Researcher: The target is the REDY-like protein HapK from Thiothrix: MAQIIIKYKLKAGVTREQYENWTRTTDYPTMRGLTRVARFVNYRTVRNLLSDAAPTVDYVEFFDIADMDGFLGEDMGSSTVQAVMSEFMQFVDAPEFLIAEEVV

The starting minibinder is: GISERDLRAFLRVLEKIRALIAQIDPGDGRQFQRWINQFEAAKGSSKSIILAILYILLRLAKGVLARITDPRKKREMERLIREFERLIRRYKQ

Here is the predicted structure of the unmutated complex.
Amino acid sequence: MAQIIIKYKLKAGVTREQYENWTRTTDYPTMRGLTRVARFVNYRTVRNLLSDAAPTVDYVEFFDIADMDGFLGEDMGSSTVQAVMSEFMQFVDAPEFLIAEEVV
Amino acid sequence: GISERDLRAFLRVLEKIRALIAQIDPGDGRQFQRWINQFEAAKGSSKSIILAILYILLRLAKGVLARITDPRKKREMERLIREFERLIRRYKQ
Repeated sequence: MAQIIIKYKLKAGVTREQYENWTRTTDYPTMRGLTRVARFVNYRTVRNLLSDAAPTVDYVEFFDIADMDGFLGEDMGSSTVQAVMSEFMQFVDAPEFLIAEEVV
Repeated sequence: GISERDLRAFLRVLEKIRALIAQIDPGDGRQFQRWINQFEAAKGSSKSIILAILYILLRLAKGVLARITDPRKKREMERLIREFERLIRRYKQ
């Protein structure tokens, strides 16, 4: 099962509370409702482990995807995902999208 | 992948959309350009990866459309988005 990992900072003026409320009420229910999404979790970064510097990203998201080609080619174009993506893009700055596999 | 002909057709429409976006919000124009660059870099990738990037570009354009108040610019963006959607449908088949 392939994963999508998404890393980003919030845009200026967006609070953690605003974003996480949207995450719980819209992003989680919508994206977890897709049959190709087996698992979806968003992690808030807290601090660097070995430094007082601010983390370079505010959030890291993980999606476990059962059918990557179907997700990218069909779900991403659906009205449901398009609407969530539009809202996501209003909250976040320069998101990086990665396809990943577990090292077993 | 994507044929050279289809790539050129997409890039023509995407540049027009980018230029109009930049008139509304230069920062959104720069963001749109970064995704155009990703599209060009992905020309050898699978059809599904190319479609995902095109859908991101489409959503960004529609987001700006909702904020256009000038009727002439709004109509032009609507026309460009319809052409972009037509190209996506053709490519997806």

Modeller: Every structure and every verdict on binding here is computed, not measured.

Researcher: In the binder's third helix, Y55 touches the target's M76 and G77 and makes a backbone hydrogen bond with Q82. I56 meets target M76, and L60 meets M89. Does predicted binding survive Y55->K/I56->K/L60->I intact?

Modeller: No, it weakens greatly, and the binder has no reliable placement. Lysines probably suit this methionine-rich surface poorly, though no single change can be blamed.

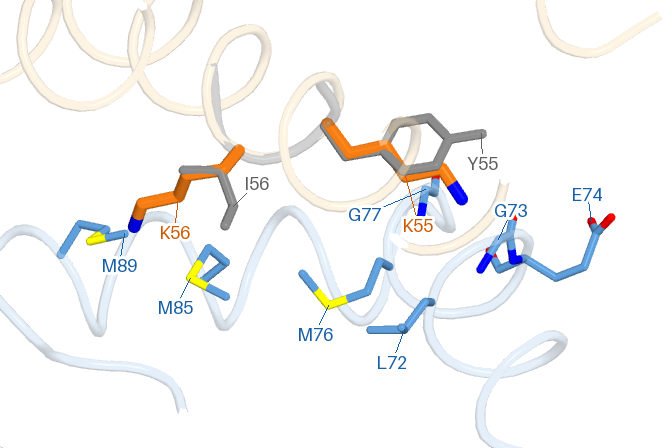
Y55->K/I56->K laid onto the earlier pose near target M76, G77 and M85, with old side chains gray, new ones orange and target residues blue. In every panel, a dashed line is a polar contact in that particular model; the text goes by what most predictions agree on, which may be fewer bonds.

Researcher: Binder L51 rests against target G73, close to Y55 and I56. Compare L51->M/Y55->F/I56->E with the starting design: which is predicted to bind more tightly?

Modeller: The starting design. The mutant's position is uncertain. I suspect the cost of burying glutamate's charge beside target M76, but that change isn't isolated.

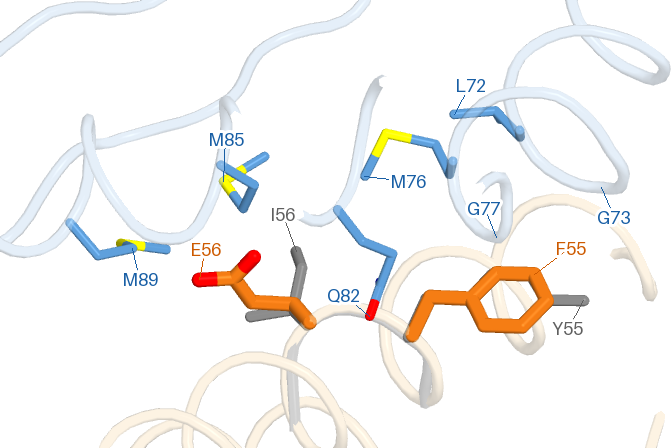
Y55->F/I56->E laid onto the earlier pose near target M76, G77 and Q82.

Researcher: Would Y55->F alone, at the target's M76 and G77, be a predicted gain or loss?

Modeller: Neither, so Y55 stays. Phenylalanine keeps those contacts and the backbone bond to target Q82, and also touches G73. The hydroxyl appears dispensable.

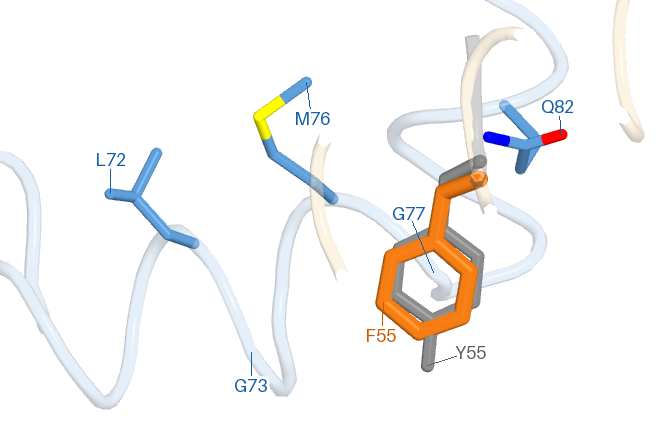
Y55->F with target G73, M76, G77 and Q82.

Researcher: Does modelled binding survive L51->H, where the leucine lies against target G73?

Modeller: No, it weakens, and no dependable pose emerges. Glycine leaves the target's helix backbone exposed, and a polar ring may cover it less well than leucine.

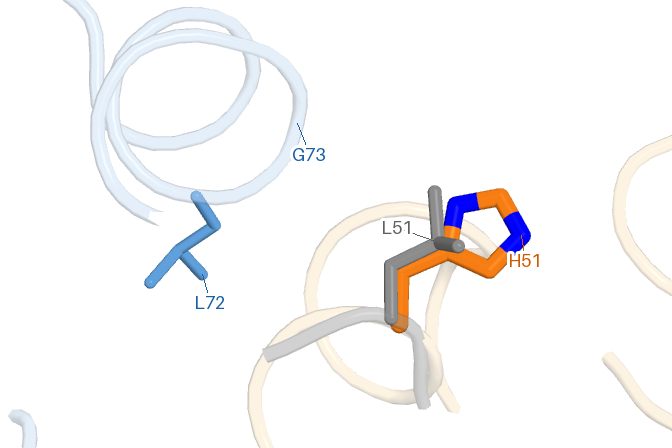
L51->H with target L72 and G73.

Researcher: Binder S48 touches and hydrogen-bonds to target D69. Which should bind more tightly, S48->G or the starting design?

Modeller: The starting design, by a wide predicted margin, and the mutant's placement is unclear. Glycine has no hydroxyl to offer the aspartate and may also loosen the helix.

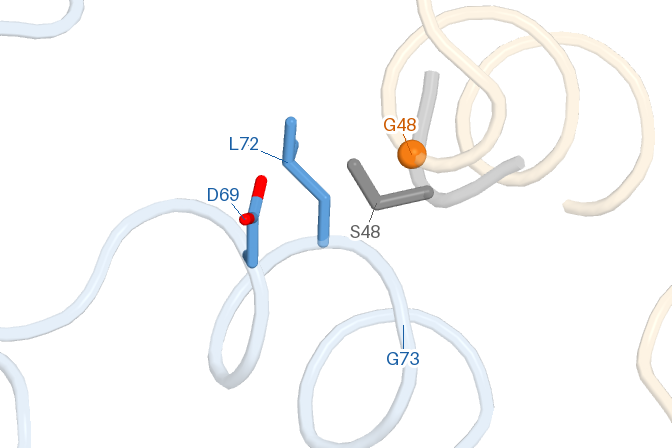
S48->G with target D69, L72 and G73.

Researcher: Binder I49 grazes target L72, and A52 sits against it. Binder R59 hydrogen-bonds to target Q82 and lies along M85 and S86. Is I49->R/A52->R/R59->K a predicted gain or loss?

Modeller: A large loss, without a trustworthy pose. Long, charged arginines beside a leucine are a plausible cause, though the lysine could contribute.

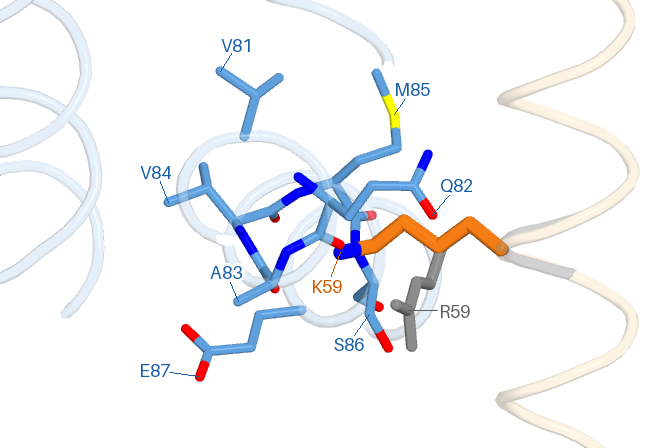
R59->K laid onto the earlier pose near target Q82, M85 and S86.

Researcher: W35, in the binder's second helix, touches target F97, and K92, in its fourth, forms a salt bridge with target E74. Does predicted binding survive W35->L/A52->Y/K92->N?

Modeller: No, it drops sharply, and the arrangement becomes uncertain. Tyrosine may crowd target L72, but the mutant also gives up the tryptophan ring and the lysine's charge.

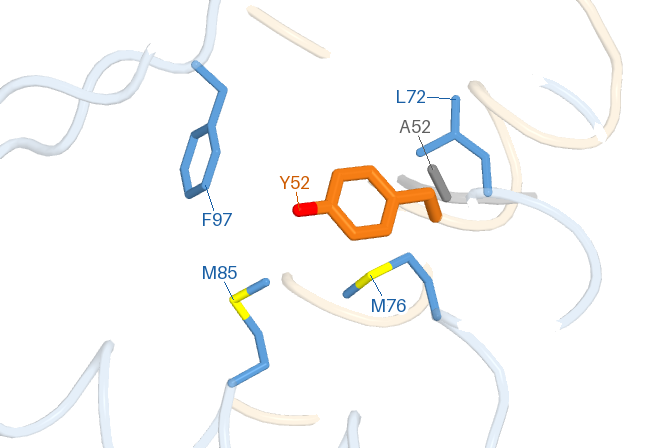
A52->Y with target L72, M76, M85 and F97.

Researcher: Take A52->I alone, facing target L72. Does the mutant or the starting design bind better in the model?

Modeller: The starting design, by far. The mutant finds no convincing pose. Isoleucine is hydrophobic like the leucine it faces, so the likely trouble is its size and branching.

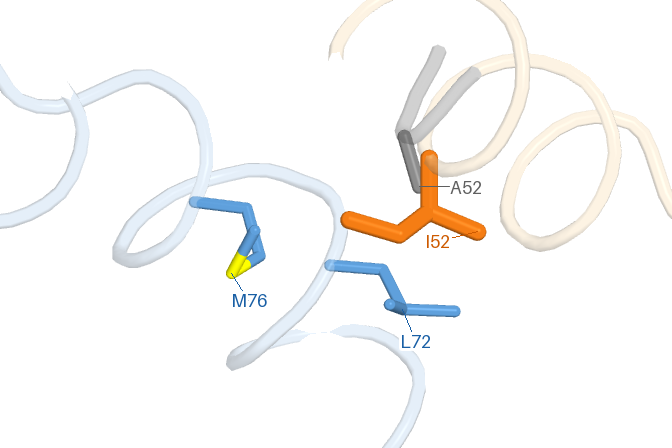
A52->I with target L72 and M76.

Researcher: R59->L replaces the arginine that hydrogen-bonds to target Q82 and lies along M85 and S86. Is that a predicted gain or loss?

Modeller: A large gain, making this the best design so far. Leucine loses the hydrogen bonds but still touches all three residues, and binder A52 now reaches target M76. A shorter, uncharged side chain probably lets the helices settle together.

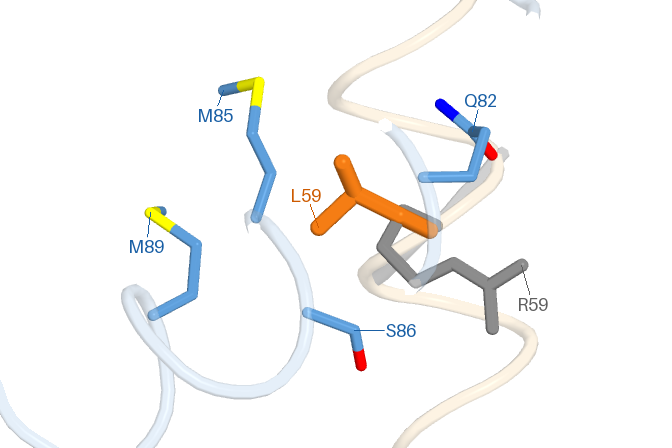
R59->L with target Q82, M85 and S86.

Researcher: From that design, S48->N/L59->T/K92->Q alters the partners of target D69, M85 and E74. Does predicted binding hold up?

Modeller: No, it weakens. The D69 hydrogen bond and E74 salt bridge disappear, and threonine misses Q82. Binder L51 also leaves target G73, and Y55 loses its backbone bond. The damage may be shared among the changes.

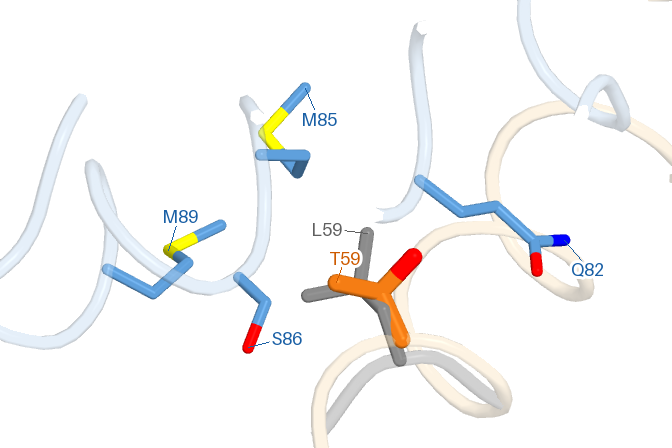
L59->T with target Q82, M85 and S86.

Researcher: Binder I49 skims target L72, A52 meets L72 and M76, and K92 pairs with E74. Which is predicted to bind more tightly, I49->V/A52->P/K92->D or the best design so far?

Modeller: The best design so far, by a long way, and the mutant can't be placed reliably. Proline may distort the helix, and aspartate could repel target E74.

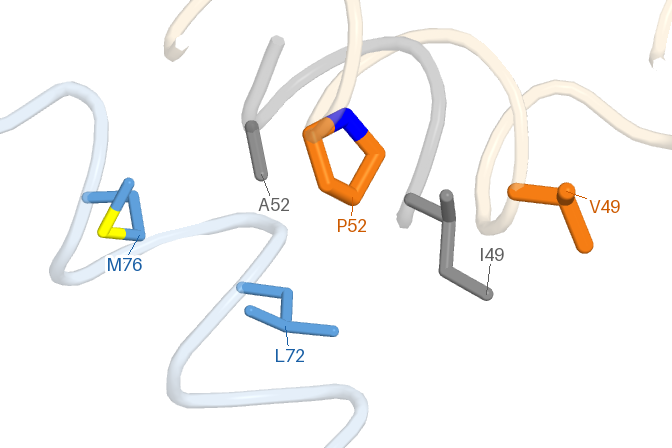
I49->V/A52->P with target L72 and M76.

Researcher: Would S48->K, replacing the serine bonded to target D69, be a computed gain or loss?

Modeller: A large loss. Lysine touches target D69 and G73 but forms no hydrogen bond or salt bridge, and binder L51 loses G73. Opposite charge isn't enough, and the site seems to need serine's short reach.

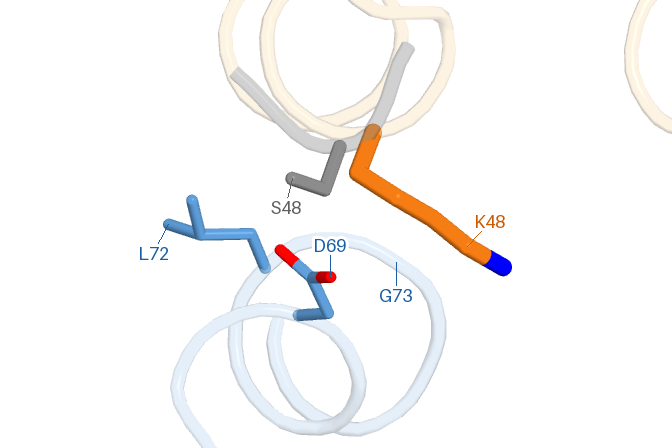
S48->K with target D69, L72 and G73.

Researcher: Binder S48 holds target D69, Y55 covers G73, M76 and G77, and R67 has no steady partner. Does modelled binding survive S48->Q/Y55->M/R67->Q?

Modeller: No, it falls steeply. Q48 makes no hydrogen bond, M55 keeps only target G77, and Q67 has no steady partner either. The binder's L51 contact and K92 salt bridge go too. Losing the serine and the ring probably both matter.

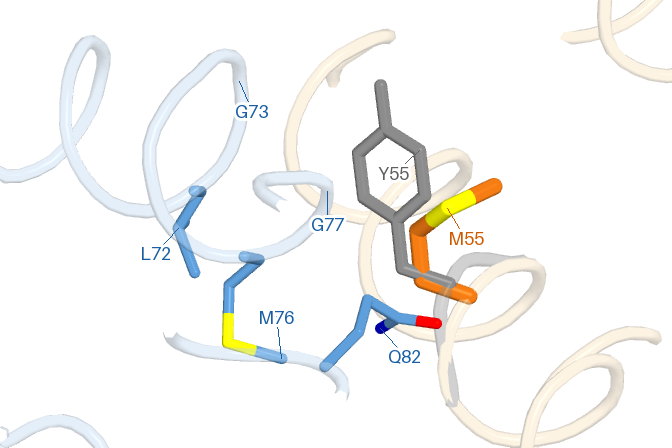
Y55->M with target G73, M76, G77 and Q82.

Researcher: Binder A52 meets target L72 and M76, L59 lies along Q82, M85 and S86, and G63 just brushes S86. Which does the prediction favor, A52->G/L59->A/G63->A or the best design so far?

Modeller: The mutant, which becomes the best design so far, with all three changes carried forward. G52 only grazes its neighbors and A59 keeps just target M85, while A63 touches M89 and makes a backbone hydrogen bond with S86. Binder D28 gains a salt bridge to target K11, I56 reaches F97, and L58 reaches Q82. A flatter helix face may seat more closely, though no one change can take the credit.

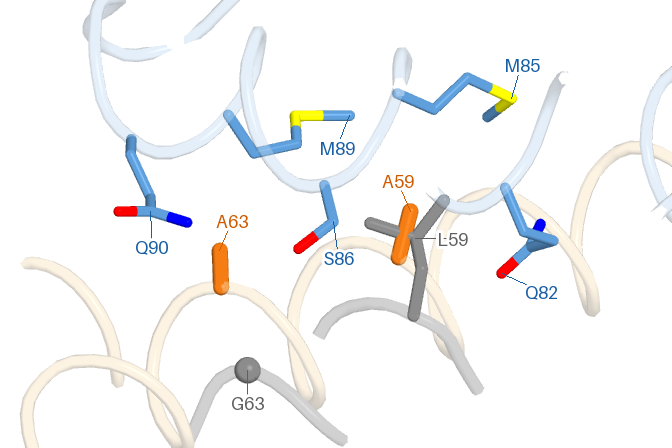
L59->A/G63->A with target M85, S86 and M89.

Researcher: In this design Y55 still covers target G73, M76 and G77. Is Y55->F now a predicted gain or loss?

Modeller: Neither, and Y55 remains. Those contacts persist, as does the backbone bond to target Q82, again suggesting that the ring does the work.

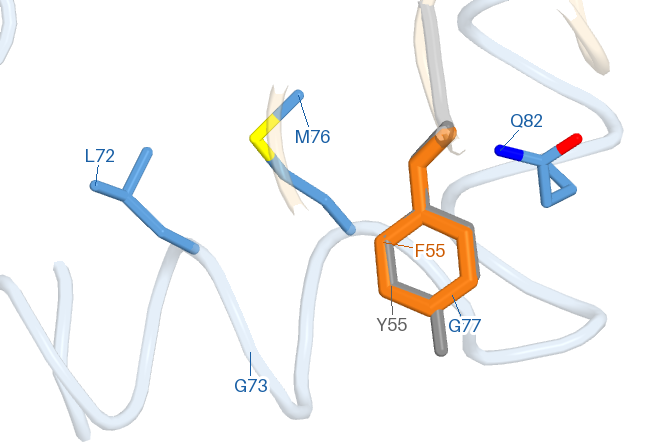
Y55->F with target G73, M76, G77 and Q82.

Researcher: Q31, in the binder's second helix, hydrogen-bonds to the backbone of target A94. Binder A59 touches target M85, and A66 skims Q90. Does predicted binding survive Q31->I/A59->L/A66->S?

Modeller: No, it weakens greatly. Leucine touches target M85 and M89, but I31 and S66 have no steady partners. Binder D28 loses target K11, I56 loses F97, and K62 loses its hydrogen bond to Q82. Leucine helped earlier, so either it no longer fits this seating or the other changes are responsible, perhaps through the missing A94 bond.

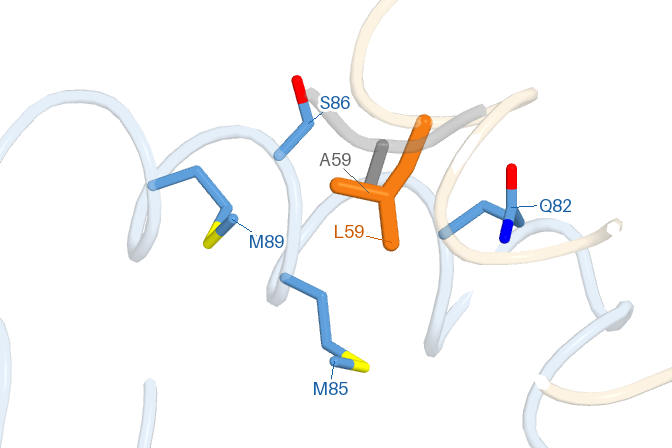
A59->L with target M85, S86 and M89.

Researcher: Binder I56 touches target M76 and F97. Which is expected to bind more tightly, I56->M or the best design so far?

Modeller: They look equivalent, so I56 stays. Methionine keeps F97 and loses M76, while binder W35 gains target M89 and P95, and D25 forms a salt bridge with K11. The shifts may offset each other.

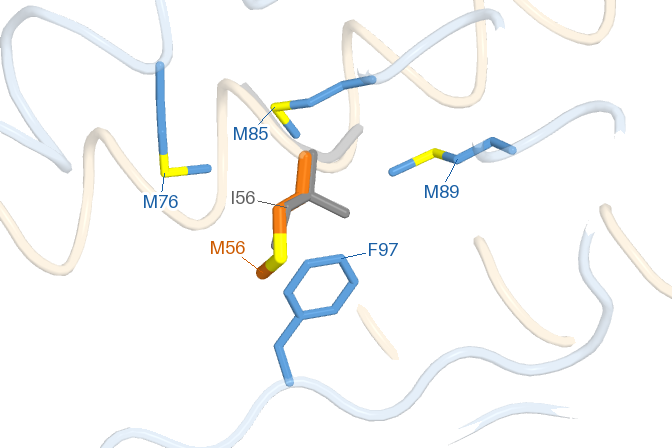
I56->M with target M76, M85, M89 and F97.

Researcher: Binder W35 meets target F97, L51 meets G73, and K62 hydrogen-bonds to Q82. Would W35->Y/L51->I/K62->R be a predicted gain or loss?

Modeller: Neither, and it isn't carried forward. Tyrosine keeps target F97 and bonds to the P95 backbone, arginine keeps the Q82 bond, and isoleucine only grazes L72 and G73. Binder Q31, S48 and K92 gain contacts, while Y55 loses target G73. Each replacement retains similar chemistry, which probably explains the even result.

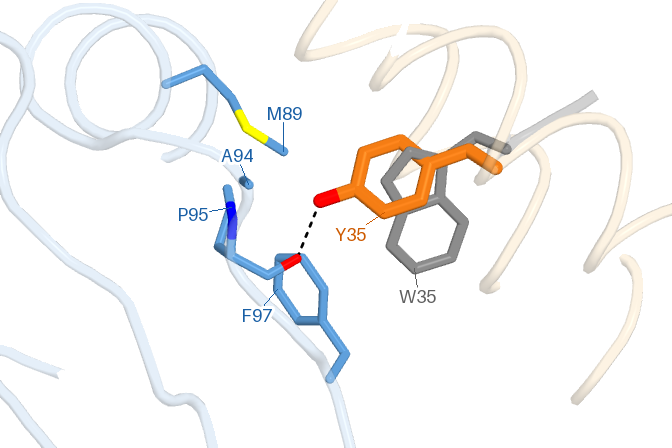
W35->Y with target M89, A94, P95 and F97.

Researcher: Which design is best overall?

Modeller: The one carrying A52->G/R59->A/G63->A relative to the start. It is predicted to bind far better, with a confidently modelled interface: GISERDLRAFLRVLEKIRALIAQIDPGDGRQFQRWINQFEAAKGSSKSIILGILYILLALAKAVLARITDPRKKREMERLIREFERLIRRYKQ

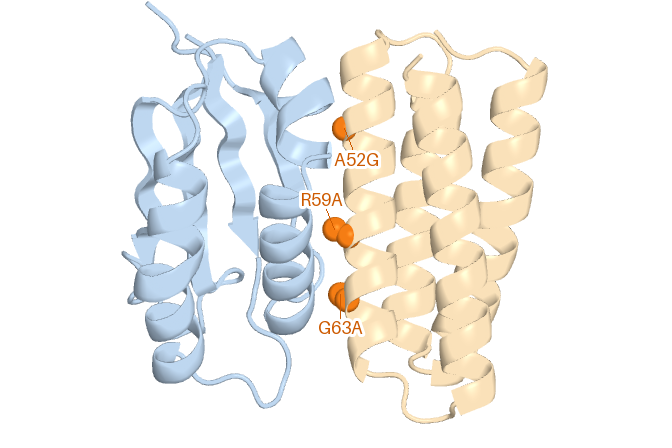
The whole final complex, with the target pale blue, the binder pale orange and side chains that differ from the start as orange spheres.

Researcher: What does this target want from a binder?

Modeller: The predictions favor a compact, largely nonpolar face on the binder's third helix. That means an aromatic ring at 55 over target G73, M76 and G77, and hydrophobic side chains at 51, 56 and 60 against G73, M76 and M89. Position 52 does best small. At 59, leucine beats arginine, and the best combination has alanines at 59 and 63, beside target M85 and M89, with glycine at 52.

Around that core, they favor serine at 48 for target D69, and the best design keeps an aromatic at 35 against F97. Binder D28, Q31, K62 and K92 pair with target K11, A94, Q82 and E74, though none is tested alone. The changes to avoid are bulk at 52, histidine at 51 and giving up S48. On the evidence of combined changes only, the predictions also disfavor proline at 52 and charge at 55 or 56.